# Mutating a minibinder against a Lachnospiraceae FMN reductase-like protein

The target is an NADPH-dependent FMN reductase-like domain-containing protein from Lachnospiraceae. The site spans helices, a strand and nearby loops, mixing hydrophobic side chains with acidic ones.

Target sequence: MVKGREETDMLGLNFSSRKDGNCGDFLQFLKQQTKQRFVVKWIHDFAFDGCGPCSYECIQGSCLKKDGFSDLMAWMDREEEYFFVMPLYNGNLTSAFYRLLERLSPRLHEEAEERRFWKKTRILLIGNPGHGLECALHTLEGLYRNAGQKPEILVFSAMDYGMKAARDRLIEEKEVRRKLIKAAGEAD

Starting binder, 64 residues: MLEILEELINEFGPNFPKNKMFLEKIRNGEFTEEDVRQAKQYLLARMWNAGYSLEEIYEILSKI

Backbone model:
């Protein structure tokens, strides 16, 4: 039950446009379940864009863009494990995720760093089956497997419980909490 | 076709309200083509969480 929590520091990253919605609820629950340091951040507190025009300066040195990406990376570089908690928008991953993925290029270009990044990352998708769930899973599965990692992705659907994600709180379902506890335990 | 679907529904989700609705519709002969599509989408997420790869899921669901 109790894991070696003092040995692992965790970053929970909320990708939802709603800070205090289901994604936030999941992260607060995960934080309450662990005795180790669990830092929760909202992606939209870091003002950054995806890649812009450049000559790949990040590969040779450092990115020329001066924005909130460096602050986000300072948090991510500090932590040993990640929970990315993401909604699906119009049946696909959020633009914030794609912006982050683009800006991670200098890390994901290096084989050892790419492998470490995906090994550290667990993904919780919150959304109903419908247009684009398949596309989102294909994208994420490909990213993990290309890095030589087993996908660590769980899907949570409000439809499973007769709920609507825009109104209802999935964390109130026992089965949702049980799956989150299991996911937190397997992080060890 | 519907026999395979019923078996998958029973294996991956008999206790969830949506799956009970599907089983009832199959039993009553009320299952439509749209119900099949929705059930496949629902099963996909369940099979994924159970550890199946997308390739395995597509192969199994293509039999429906």

Nothing here is measured: every structure and outcome is a prediction. Each variant is built on the best design so far, called the reference, and compared with it. Mutations are always in the binder.

## 1. F16K and N49M

Together, F16K and N49M give a large predicted loss. In the reference, the binder's loop residue Phe16 rests against target Asp160. Asn49, on binder helix 3, contacts target Leu154 and Val155 and hydrogen-bonds to the Val155 backbone. The variant cannot be placed reliably. Methionine's side chain cannot replace that bond and lysine lacks the ring, so either could be responsible.

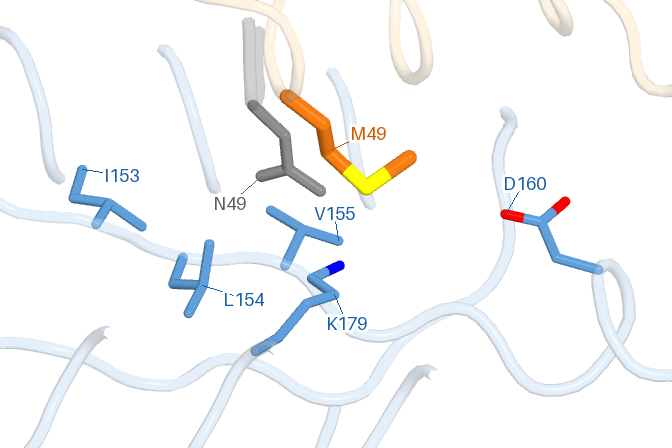
N49M near target Leu154 and Val155, with the old side chain gray, the new one orange and target residues blue. Here and below, any dashes link polar atoms that lie close in one sampled model; only those that persist from model to model count as bonds in the text.

## 2. W48V

The predicted effect of W48V is negative. Trp48, on binder helix 3, spans target Leu137, Glu141, Pro151 and Ile153 and hydrogen-bonds to the Ile153 backbone. With valine, no dependable binding mode emerges, probably because it is too short to bridge helix and strand and has no side-chain donor.

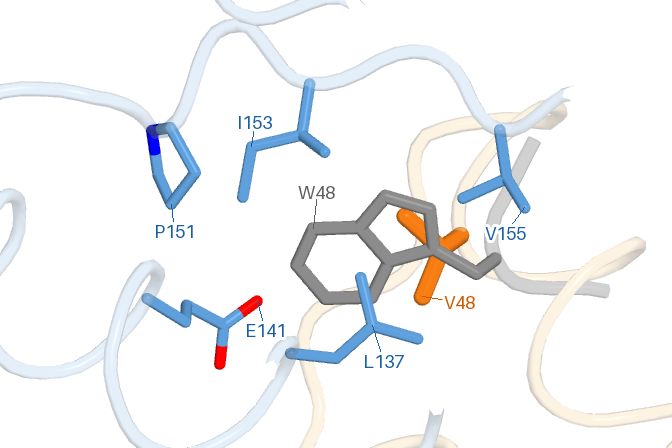
W48V beside target Leu137, Glu141, Pro151 and Ile153.

## 3. W48L

W48L brings a predicted loss. Leucine reaches farther than valine, yet the binder's placement is again uncertain. Hydrophobicity alone seems a poor substitute for the broad indole ring and its NH.

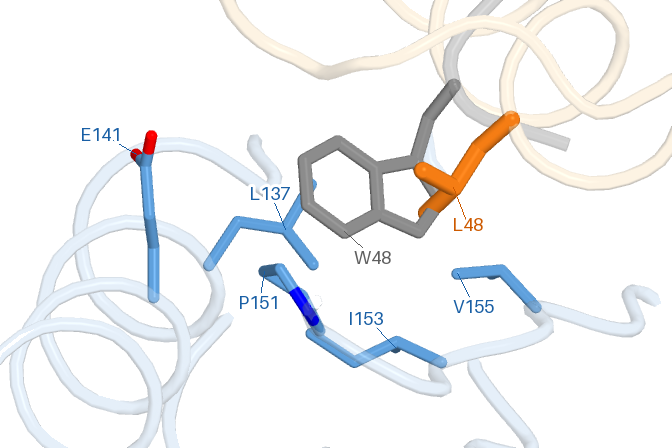
W48L with target Leu137, Glu141, Pro151 and Ile153.

## 4. R46H and N49A

Combining R46H with N49A leaves the prediction about level, so the reference stays. On binder helix 3, Arg46's salt bridge to target Asp160 becomes a histidine hydrogen bond, with packing retained. Ala49 loses the asparagine's strand contacts, while binder Ala45 picks up target Pro129. The mutations may each be mild, or they may offset one another.

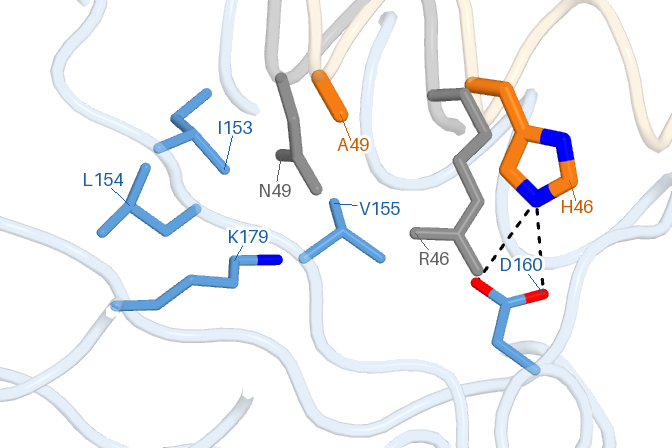
R46H and N49A near target Leu154, Val155 and Asp160.

## 5. K18Y and N19P

K18Y plus N19P makes little predicted difference and is not kept. On binder helix 2, Tyr18 lies against target Met159, which lysine only grazed, and position 19 makes no lasting contact either way. Binder Ala45 gains target Val155, but binder Tyr58 loses its hydrogen bond to target Glu134, possibly cancelling the added packing.

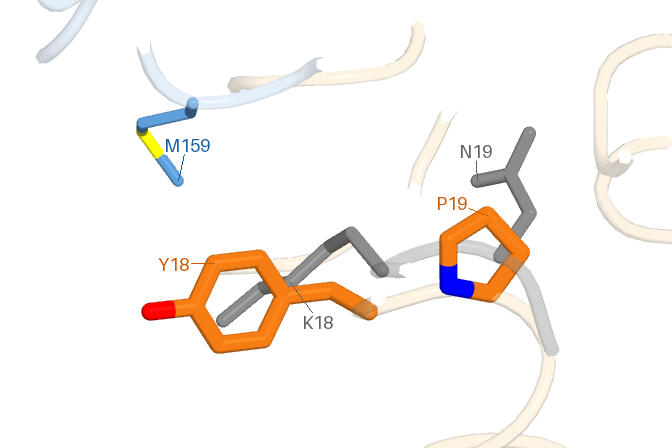
K18Y and N19P shown with target Met159.

## 6. Q41D and R46H

Pairing Q41D with R46H yields a predicted gain, and both enter the reference. On binder helix 3, Gln41 touched target Pro129 and Gly130. Asp41 keeps Pro129 but sits near the like charge of target Glu134. His46 again replaces the salt bridge to target Asp160 with a hydrogen bond. These contacts do not explain the gain, and neither mutation can be credited alone.

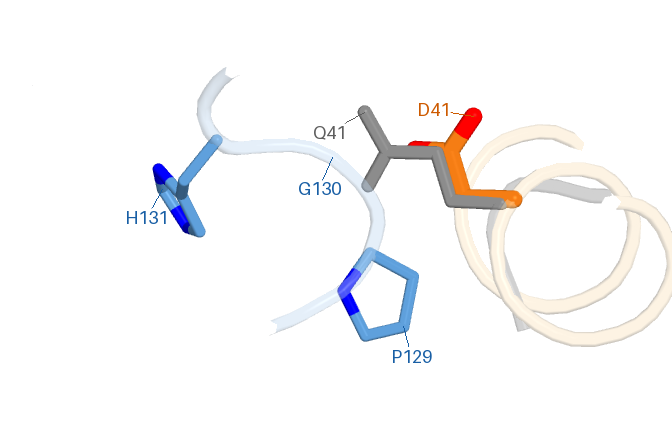
Q41D beside target Pro129, Gly130 and His131.

## 7. P17K and L54R

For P17K with L54R, the predicted effect is strongly negative. Pro17, on binder helix 2, only brushes target Asp160 and Tyr161, whereas Leu54, on binder helix 4, nestles against target Leu137, His138 and Glu141. The variant has no trustworthy docked structure. A long, charged arginine may fit that patch badly despite the nearby glutamate, though removing proline could also matter.

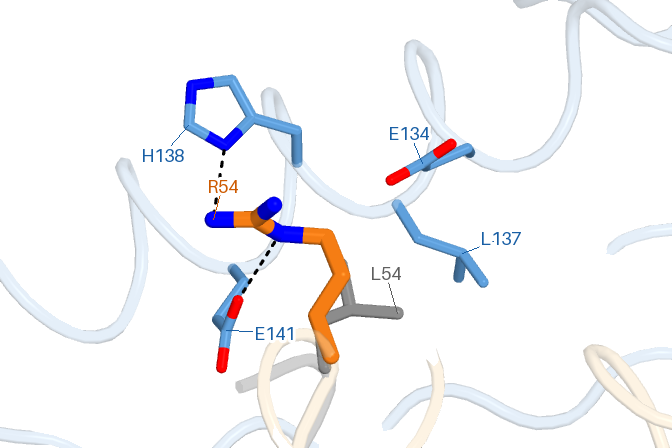
L54R among target Glu134, Leu137, His138 and Glu141.

## 8. L44V and S53N

L44V and S53N are jointly neutral in prediction, and neither is retained. Position 44, on binder helix 3, meets target Glu134 as either leucine or valine. Binder loop position 53 still just skims target Glu141 and Arg145. The unchanged contacts suggest some tolerance at both positions.

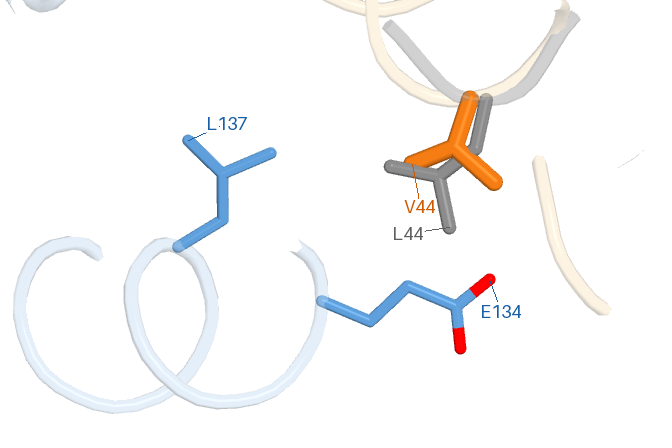
L44V next to target Glu134 and Leu137.

## 9. D41Q and W48M

D41Q with W48M produces a predicted loss. Gln41 trades target Pro129 for Gly130 and removes the like-charge pairing with Glu134. Met48 keeps only target Leu137, giving up the tryptophan's other contacts and its backbone hydrogen bond. Given variants 2 and 3, position 48 is the likelier cause.

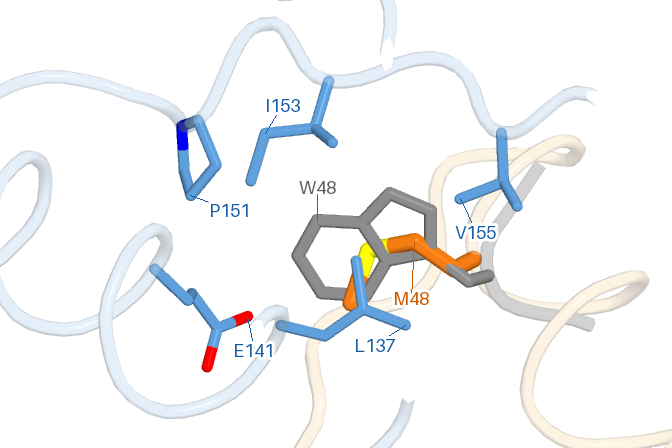
W48M near target Leu137, Glu141, Pro151 and Ile153.

## 10. D41V and W48I

With D41V and W48I, the predicted effect is negative. Val41 contacts target Pro129 and Gly130, and Ile48 reaches target Leu137 and Ile153 without the hydrogen bond. Binder Leu44 and Ala45 add contacts with target Leu137 and Val155, respectively, but this scattered packing apparently cannot replace the indole.

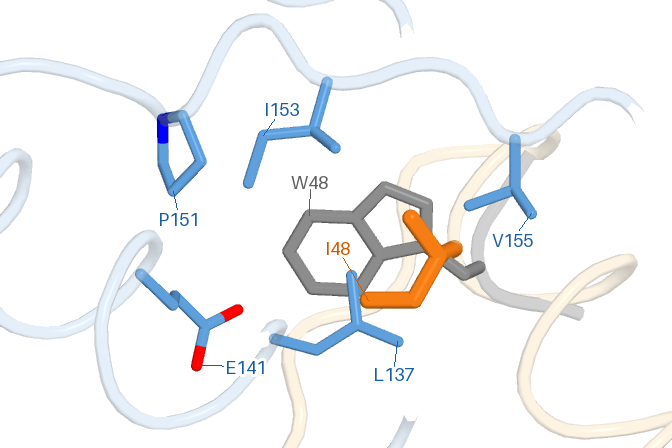
W48I with target Leu137, Ile153 and Val155.

## 11. L5I and Y58E

L5I together with Y58E causes no appreciable predicted change, so the reference stands. Position 5, on binder helix 1, has no stable target contact before or after. Tyr58, on binder helix 4, only grazes target Glu134 in this reference. Glu58 hydrogen-bonds to target His138 but brings a negative charge near Glu134, plausibly an even trade.

Elsewhere, binder Lys18, Tyr42 and Leu44 gain interactions with target Met159, Asp160 and Leu133, respectively, and binder Asp41 is no longer close to Glu134. A longer contact list need not mean a better design.

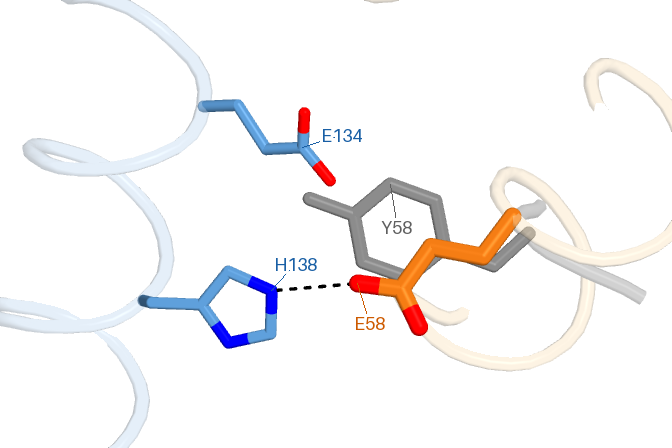
Y58E beside target Glu134 and His138.

## 12. P17M and W48Y

P17M and W48Y lead to a large predicted loss. The complex is too uncertain to assign new contacts. Tyrosine is aromatic, but its smaller ring and differently placed donor may not reproduce tryptophan's fit against target Ile153. Binder Pro17 had little contact to lose, although its rigidity could help shape the backbone.

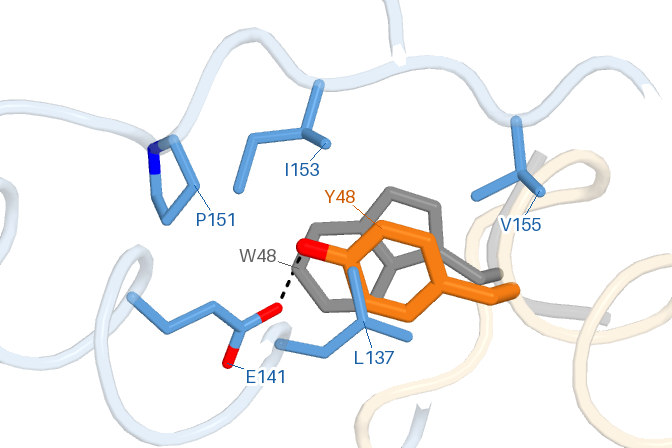
W48Y among target Leu137, Glu141, Pro151 and Ile153.

## 13. F16Y

F16Y alone gives a predicted gain and is carried forward. Phe16 lay against target Asp160 and Tyr161. Tyr16 keeps Asp160 and now touches and hydrogen-bonds to target Glu175, while binder Tyr42 gains a hydrogen bond to Asp160. The likely benefit is a hydroxyl that can donate to a carboxylate without sacrificing the ring.

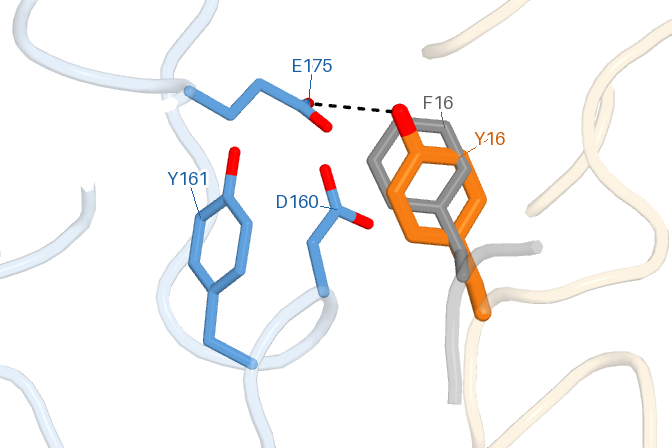
F16Y with target Asp160, Tyr161 and Glu175.

## 14. S53A and L54V

The predicted effect of S53A plus L54V is strongly negative. Ala53 remains marginal, and Val54 retains target Leu137, His138 and Glu141, including the bond from its own backbone to Glu141. Binder Tyr16 and His46 even gain packing with target Tyr161 and Asp160, respectively.

The contacts do not account for this loss. Shorter, beta-branched valine might fill the space less well or suit the helix poorly, or serine might have supported the preceding loop.

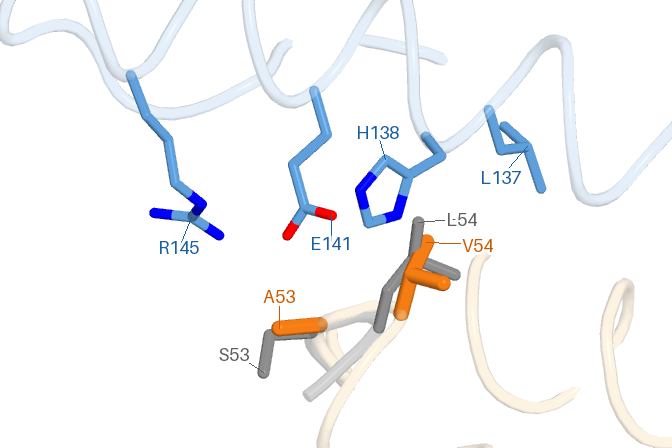
S53A and L54V near target Leu137, His138, Glu141 and Arg145.

## 15. W48Y and N49F

Introducing W48Y and N49F results in a large predicted loss. The original side chains hydrogen-bond to the target strand's backbone at Ile153 and Val155, and without them no convincing complex forms. Phenylalanine cannot supply asparagine's bond and may crowd the strand, though the two mutations' shares cannot be separated.

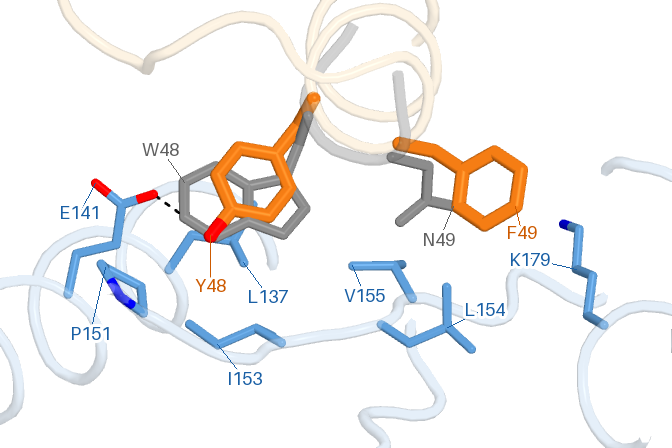
W48Y and N49F beside target Leu137, Ile153, Leu154 and Val155.

## 16. N28K and D41Q

N28K with D41Q has a positive predicted effect, and both are kept. Position 28, on binder helix 2, has no persistent target contact as either residue. Gln41 retains target Gly130, lets go of Pro129 and removes the like charge near Glu134. Binder Lys18 and His46 gain packing with target Met159 and Asp160, respectively.

Both mutations shift the binder's charge in the positive direction, which might suit this acidic site. However, the opposite change at position 41 was part of the gain in variant 6, so glutamine is not established as the cause.

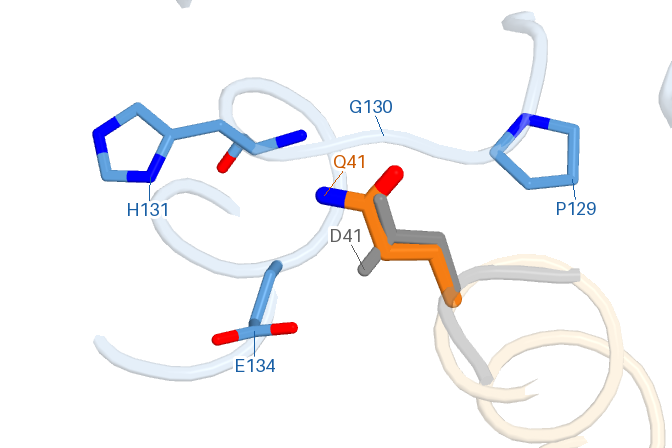
D41Q near target Pro129, Gly130, His131 and Glu134.

## The resulting design and what the target favors

Variant 16 is the best overall, a large predicted gain over the start. It carries F16Y, N28K and R46H, with position 41 back to glutamine.

Final sequence: MLEILEELINEFGPNYPKNKMFLEKIRKGEFTEEDVRQAKQYLLAHMWNAGYSLEEIYEILSKI

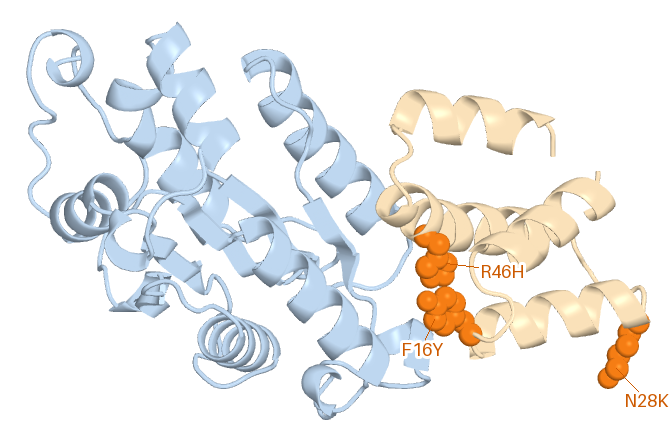
The whole final complex, with the target pale blue, the binder pale orange and side chains that differ from the start as orange spheres.

The predictions favor tryptophan at binder position 48, bridging the target's helix and strand and bonding to the Ile153 backbone. Every variant replacing it loses, although only valine and leucine are tested alone. Nearby, they favor keeping binder Leu54 against target Leu137, His138 and Glu141, and binder Asn49 at the Val155 backbone. Paired mutations argue against arginine or valine at 54 and bulky hydrophobics at 49, where alanine is tolerated alongside R46H.

Toward the target's acidic residues, the predictions favor rings bearing hydrogen-bond donors: most clearly binder Tyr16 at Glu175, with Tyr42 and His46 modelled at Asp160. Binder positions 18, 41, 44 and 58 appear more permissive, so they are the safer places to explore while Trp48 and its neighbors stay intact.